# Mutations in a minibinder designed against CodY

The target was CodY, the GTP-sensing transcriptional pleiotropic repressor of Bacillota, represented by a sequence that may cover only one domain. The site was a mostly helical surface with hydrophobic and aromatic side chains alongside charged ones.

Target sequence: MVQIAFSTLSYSELEAIINIIGALEGNEGLLVASKIADQAGITRSVIVNALRKFESAGLIETRSLGMKGTYIKVLNEYLLEELKKKK

Starting 94-residue minibinder: SSEENERKVKFYLEKAMKAKNVSEFKEAAHLVLIYVEGDVAEVAKRLLKRARKLDKRDALDFAKFILRMFGEELSKREKKYFRKVAEELERELQ

This is the structural model for those sequences.
């Protein structure tokens, strides 16, 4: 599962995931994709694609809240711990 | 634990070095970078050398990624290494 999810990521998409997970204060939160994109210097489309790939692999849940942002919940606690260590 | 992560790094690094194509390489390399604790430069250099043998475009993307994501953890000499390799690859890809 984790191995398969990573096999489809570009390096920019991995960078996006690390920044997204690093921005969460726990295992879930509401994030604004454009704000993360600006702060990390990556495009919004890369963020969206990375989230889609991780959600398809069952590693996260996402829900759009429109202008309020995107709700993200990490479903794999081991992954959360390792990614937070990177940023 | 640090000991478990070190074991995972060894395991996935071996898989990356044996990878026959970019897809297999990236799968293993991403996991190495997730679990690595400490001397990132040494591990990244090994991965970069393997990537160069498989696909020059991937190796260039990898070198740029290391500089962006791990640049603050690299010495001046280590950054120079990755920049030099990236410049070489850019010329080769023109």
């Amino acid at each position: 599962m984790v191995q398969i999810a990573f096999s489809t990521l570009s390096y920019s998409e991995l960078e996006a995931i690390i920044n997204i997970i690093g921005a969460l204060e726990g295992n879930e939160g509401l994030l604004v994709a454009s704000k993360i994109a600006d702060q990390a210097g990556i495009t919004r489309s890369v963020i969206v694609n990375a989230l889609r790939k991780f959600e398809s692999a069952g590693l996260i849940e996402t829900r759009s809240l429109g202008m309020k942002g995107t709700y993200i919940k990490v479903l794999n606690e081991y992954l959360l711990e390792e990614l937070k260590k990177k940023k | 634990s640090s000991e478990e992560n070190e074991r995972k790094v060894k395991f996935y690094l071996e898989k990356a070095m044996k990878a026959k194509n970019v897809s297999e390489f990236k799968e293993a390399a991403h996991l190495v970078l997730i679990y690595v604790e400490g001397d990132v430069a040494e591990v990244a250099k090994r991965l970069l050398k393997r990537a160069r043998k498989l696909d020059k475009r991937d190796a260039l993307d990898f070198a740029k990624f290391i500089l962006r994501m791990f640049g603050e953890e690299l010495s001046k000499r280590e950054k120079k290494y990755f920049r030099k390799v990236a410049e070489e690859l850019e010329r080769e890809l023109q």

All structures and judgments of binding here were predicted by computation, and none was measured. Each candidate was made from the best design so far, called the reference, and compared with it. All mutations were in the binder.

## I34V

Binder I34, in helix 2, rested against target F6 and L83, and its backbone hydrogen-bonded to target K86. The predicted effect of valine was neutral, and it was not adopted. V34 lost the L83 contact but kept the others, suggesting that the extra carbon was dispensable in this design.

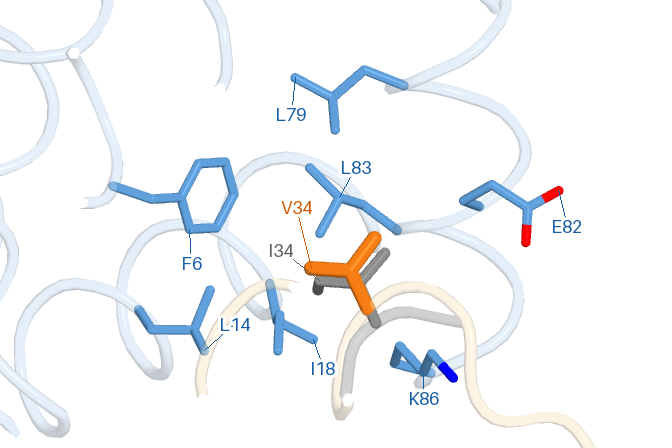
I34V near target F6, L83 and K86, with the old side chain in gray, the new one in orange and target residues in blue. Throughout, dashed lines are the polar contacts of just the one model drawn; a bond that most other predictions lack is treated as absent in the text.

## F65D

In helix 4, binder F65 lay against target Y11, L14 and E15. Aspartate made a far poorer predicted binder, with no reliable placement on the target. It probably both removed a broad nonpolar contact and brought a negative charge near E15.

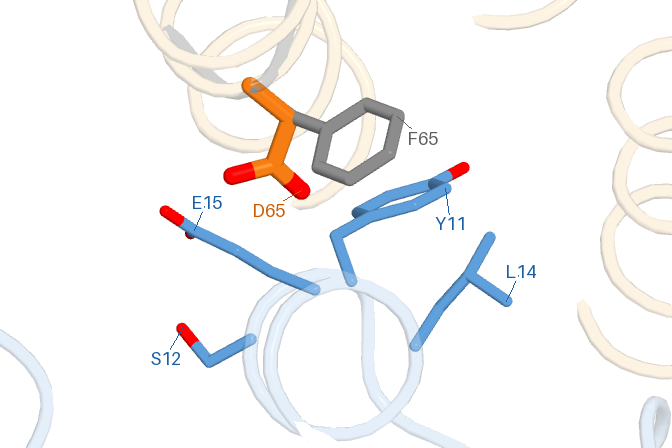
F65D laid onto the reference pose, with target Y11, S12, L14 and E15.

## K15L

Binder K15, in helix 1, only grazed target Q3. The leucine candidate was inferior by the score, and its binding mode was uncertain. So marginal a contact did not explain the decline.

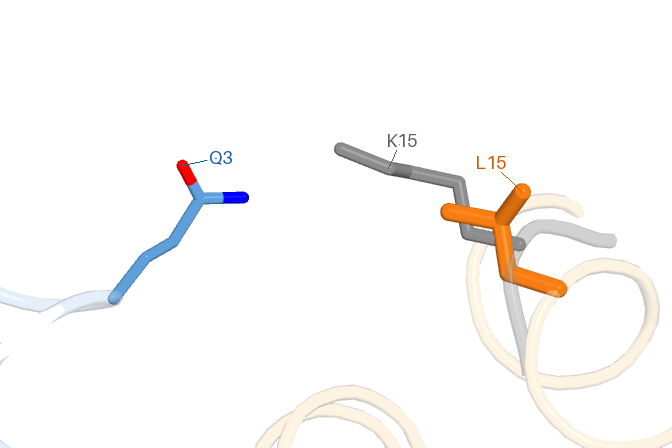
K15L beside target Q3.

## H30M+E73K

Binder H30, in helix 2, hydrogen-bonded to the backbone of target F6 and touched F6, L9, Y11 and L14. Binder E73, in helix 4, had no consistent target contact. The predicted effect was positive, and this candidate became the reference.

M30 gave up the hydrogen bond, kept the packing and added target S10, while binder K73 only brushed target K85. Flexible, nonpolar methionine may have fitted this largely hydrophobic patch better, although neither mutation was tested alone.

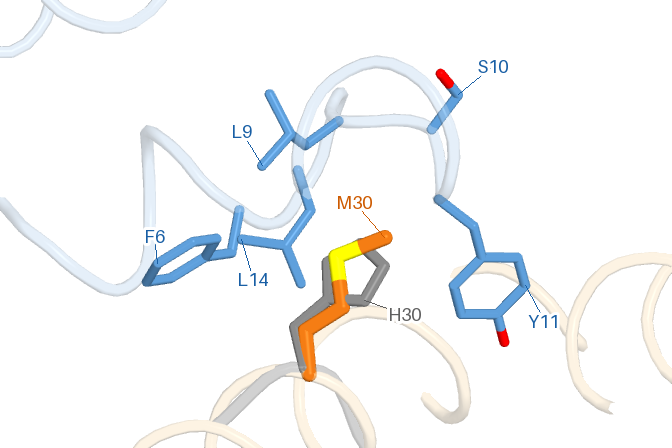
H30M among target F6, L9, S10, Y11 and L14.

## F65A+R68N

Binder F65 covered target Y11, L14 and E15. Its helix 4 neighbor R68 formed a salt bridge with target E15 and a hydrogen bond to the backbone of target A40. The double mutant was far inferior by the score and yielded no dependable pose. Alanine lacks the ring and asparagine lacks arginine's charge and reach, so either loss could have been responsible.

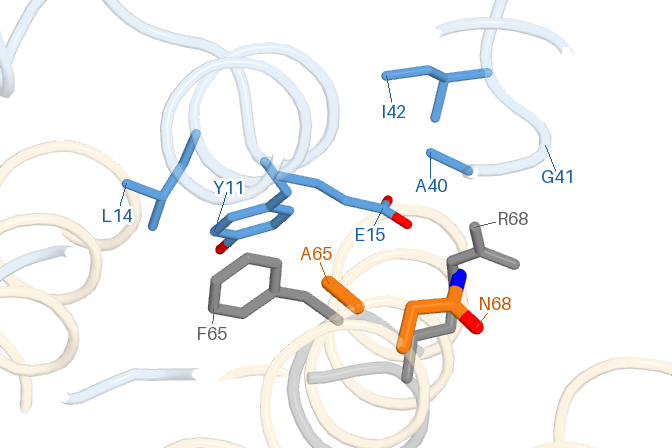
F65A+R68N with target Y11, L14, E15 and A40.

## N5L

Binder N5, in helix 1, hydrogen-bonded to target E82. Leucine left predicted binding about the same, so the reference was retained. L5 leaned against E82 instead, which suggested that the hydrogen bond was not essential.

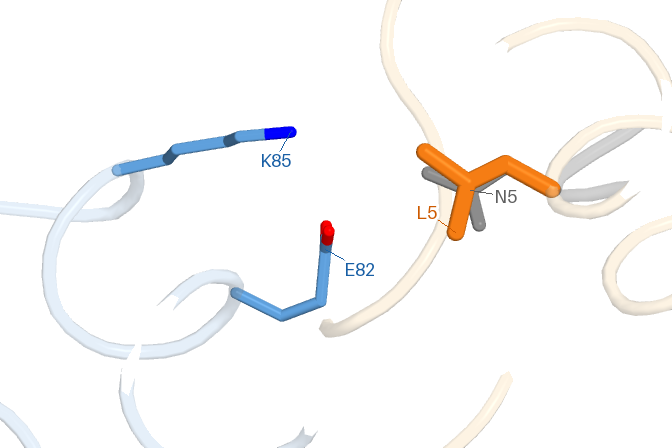
N5L near target E82 and K85.

## N5D+I34S

Binder N5 bonded to target E82, while binder I34 touched target F6 and L83 and held K86 through its backbone. Together the mutations had a strongly negative predicted effect, and the complex could not be modelled with confidence. Aspartate may have repelled E82, and small, polar serine may have left hydrophobic surface uncovered, but their contributions were not separable.

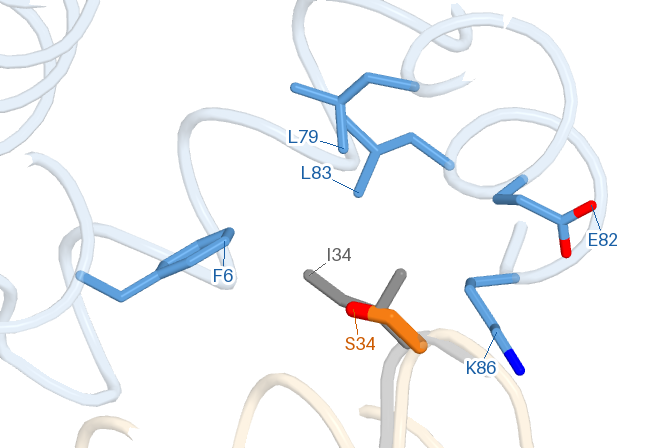
I34S laid onto the reference pose, near target F6, L83 and K86.

## E27Q+M30F

In helix 2, binder E27 contacted target Q3, F6 and S7, and binder M30 contacted target F6, L9, S10, Y11 and L14. This candidate was a much poorer predicted binder.

The pose shifted, with Q27 keeping only F6 and F30 meeting target F6, L14, I17, I18 and F54. Binder K8 gained a salt bridge to target E82, but binder N5, L31 and L33 lost their respective contacts with target E82, F6 and K86. The rigid ring may have forced the move, though the pair did not isolate it.

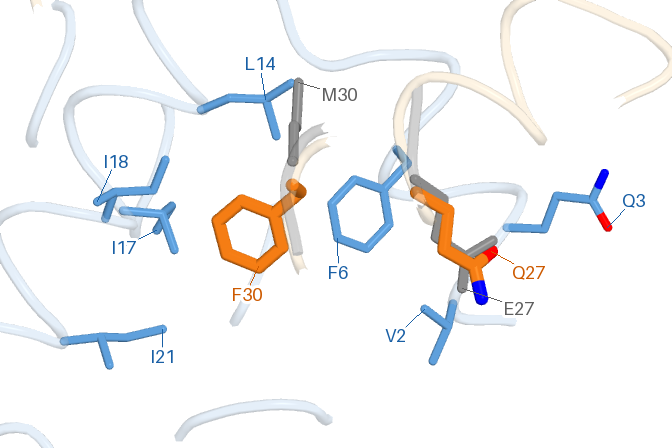
E27Q+M30F with the old binder laid onto the new pose, near target F6, L14, I17 and I18.

## L33Y+F65I

Binder L33, in helix 2, made a backbone hydrogen bond to target K86, and binder F65 lay over target Y11, L14 and E15. By the score, the candidate was far inferior.

In a shifted pose, Y33 met target I18 instead of K86, and I65 kept only Y11. Binder K8 and Y12 replaced N5 as polar partners of target E82, and binder M30 lost target L9. Added bulk at position 33 or reduced coverage at 65 could have unsettled the fit.

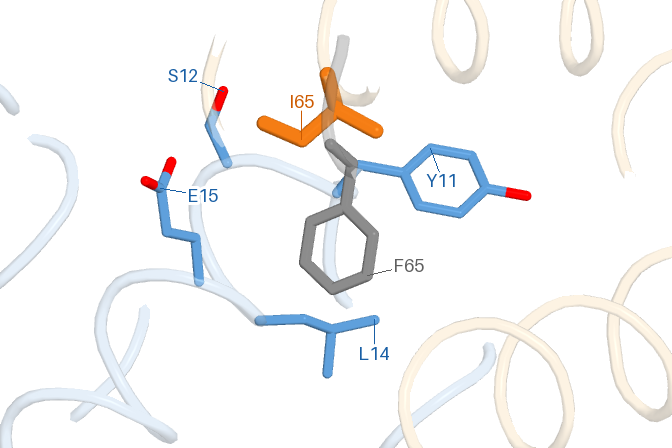
F65I with target Y11, S12, L14 and E15.

## N5Q+M30L

Binder N5 hydrogen-bonded to target E82, and binder M30 spanned the target patch around F6, Y11 and L14. The predicted effect was large and negative, leaving no trustworthy pose. Since position 5 had tolerated leucine, suspicion fell on the shorter, branched side chain at position 30, although N5Q could not be excluded.

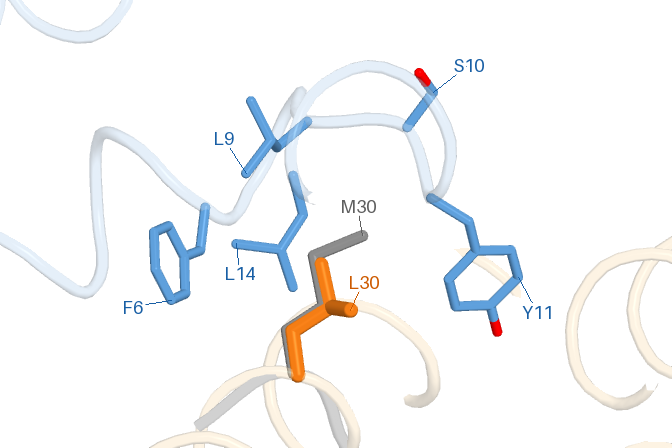
M30L among target F6, L9, S10, Y11 and L14.

## E27W

Binder E27 lay against target Q3, F6 and S7 without forming a salt bridge. Tryptophan gave a better predicted binder and was carried forward with H30M+E73K.

W27 touched the same residues. Elsewhere, binder E4 and K8 gained packing against target Y78, and binder L31 reached target V2. The broad indole ring probably covered this uncharged surface better than a carboxylate did.

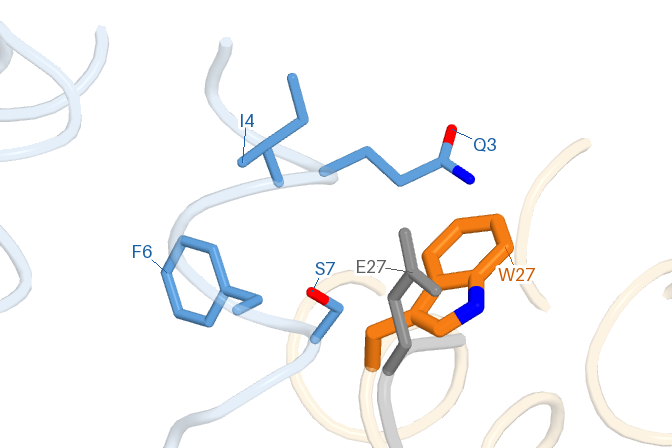
E27W beside target Q3, I4, F6 and S7.

## I34V on the H30M+E73K+E27W background

Binder I34 now touched target F6, L79 and L83, with its backbone still bonded to K86. The valine candidate was superior by the score and became the reference.

V34 kept every contact except L79. Because the same mutation had been neutral earlier, the smaller side chain may have suited a fit altered by the intervening mutations. The contacts alone did not explain the gain.

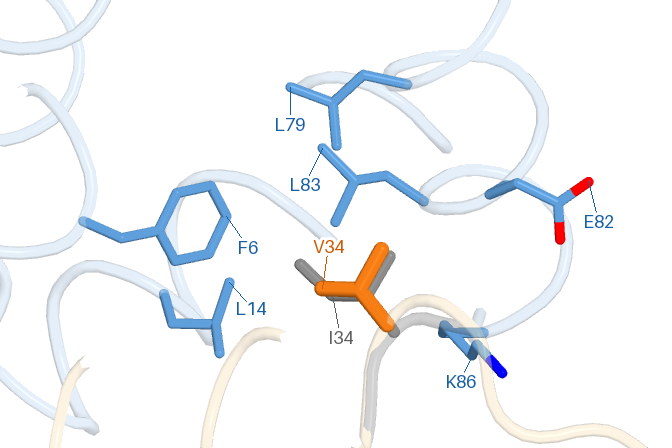
I34V near target F6, L79, L83 and K86.

## M30F

Binder M30 still contacted target F6, L9, S10, Y11 and L14. On its own, phenylalanine had a strongly negative predicted effect.

F30 exchanged L9, S10 and Y11 for target E15 and I18, while binder E4, N5 and K8 all lost their contacts with target Y78. Hydrophobicity thus appeared insufficient here, and methionine's slender, flexible shape probably mattered.

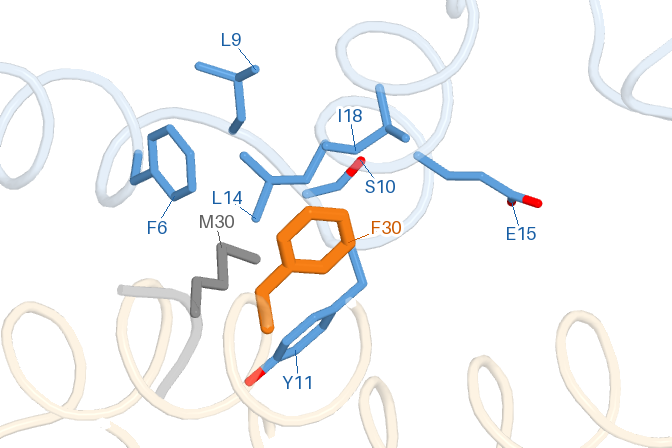
M30F among target F6, L9, Y11, L14, E15 and I18.

## R68D

Binder R68 paired with target E15 and hydrogen-bonded to the backbone of target A40. Reversing its charge produced a far poorer predicted binder. The pose was different, and D68 made no lasting target contact. Short, acidic aspartate could replace neither interaction and was probably repelled by E15.

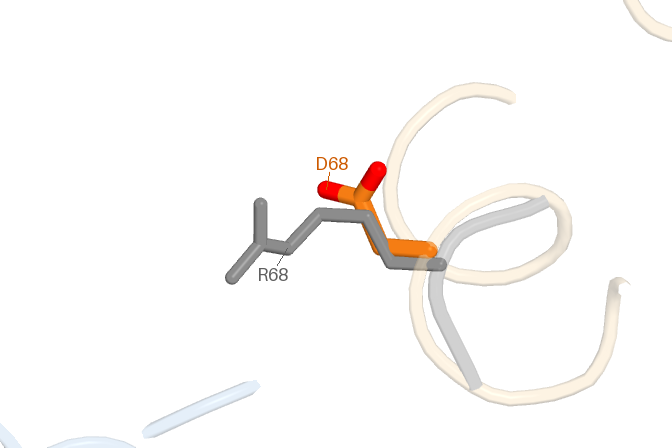
R68D with the old binder laid onto the new pose and no target residue close enough to draw.

## W27S+F62L

Binder W27 covered target Q3, F6 and S7, and binder F62, in helix 4, touched target Y11. The pair was inferior by the score.

S27 kept F6 and S7 but lost Q3, L62 still met Y11, and binder L31 switched from target V2 to Q3. Reduced contact area was a plausible cause, but it could not be assigned to one of the two lost rings.

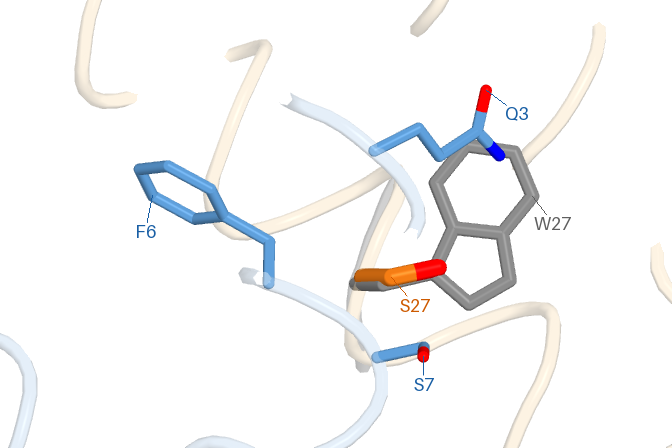
W27S beside target Q3, F6 and S7.

## R68N+M69E

Binder R68 engaged target E15 and the A40 backbone, and the adjacent binder M69 rested on target E15 and I18. The predicted effect was strongly negative.

The binder took a different pose, with N68 making no stable contact and E69 lying near the like-charged E15. As with the other replacements of R68, losing the salt bridge probably hurt, and repulsion may have added to the cost.

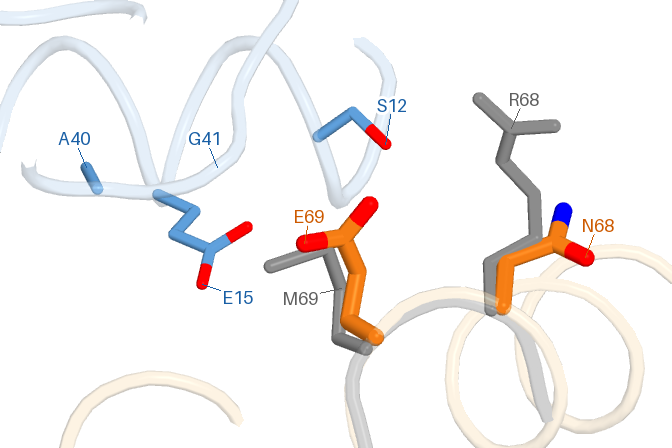
R68N+M69E with the old binder laid onto the new pose, near target S12, E15, A40 and G41.

## L31K

In helix 2, binder L31 sat against target V2 and F6. The lysine candidate proved far inferior by the score and could not be placed reliably. Burying a charge against these nonpolar side chains was the likely penalty.

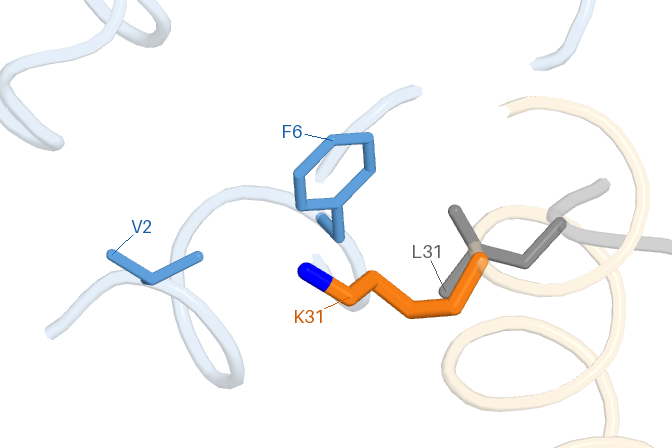
L31K beside target V2 and F6.

## L33F

Binder L33 contacted the target only through its backbone hydrogen bond to K86. Phenylalanine made a much poorer predicted binder, with no well-defined pose. The contacts did not account for this, though the larger ring may have disturbed the binder's own packing.

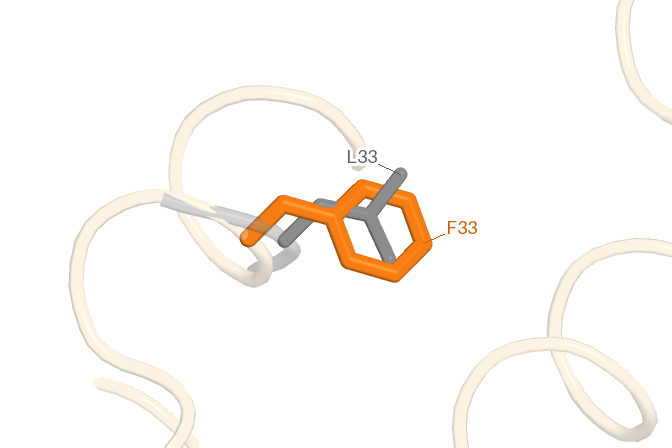
L33F laid onto the reference pose, with no target residue close enough to draw.

## The best design: E27W+H30M+I34V+E73K

Final sequence: SSEENERKVKFYLEKAMKAKNVSEFKWAAMLVLVYVEGDVAEVAKRLLKRARKLDKRDALDFAKFILRMFGEKLSKREKKYFRKVAEELERELQ

This design was a far better predicted binder than the start, and its interface was modelled with confidence.

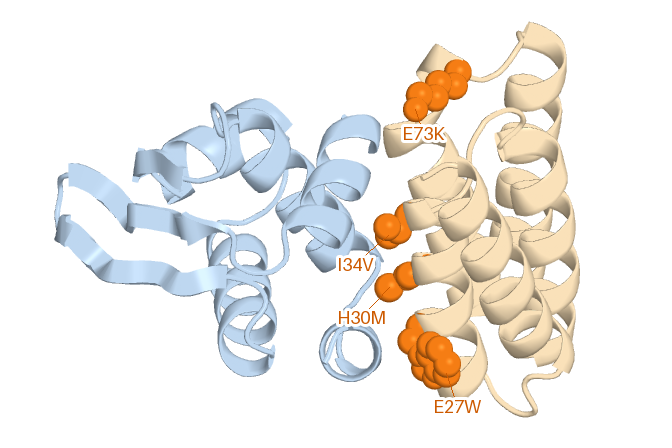
The final complex, with the target in pale blue, the binder in pale orange and side chains that differ from the start as orange spheres.

## What the predictions favored against CodY

The predictions favored nonpolar coverage of target F6 and its neighbors by binder helix 2. This meant a broad aromatic at position 27, flexible methionine at 30, leucine at 31 and a compact aliphatic at 34, where valine beat isoleucine only in the later background. The backbone of binder residues 33, 34 and 36 held target K86.

On binder helix 4, they favored phenylalanine at 65 over target Y11 and L14, and arginine at 68 to reach target E15 and the A40 backbone. Binder F62 and M69 added packing, though neither was tested alone. In helix 1, position 5 accepted asparagine or leucine.

The predictions argued against acidic residues facing target E15, lysine at binder position 31, phenylalanine at 30 and aromatic rings at 33. Leucine at 30 and serine at 27 or 34 were disfavored too, but were tested only in paired mutations. K15L and L33F indicated that even side chains with little or no target contact could not be assumed free to change.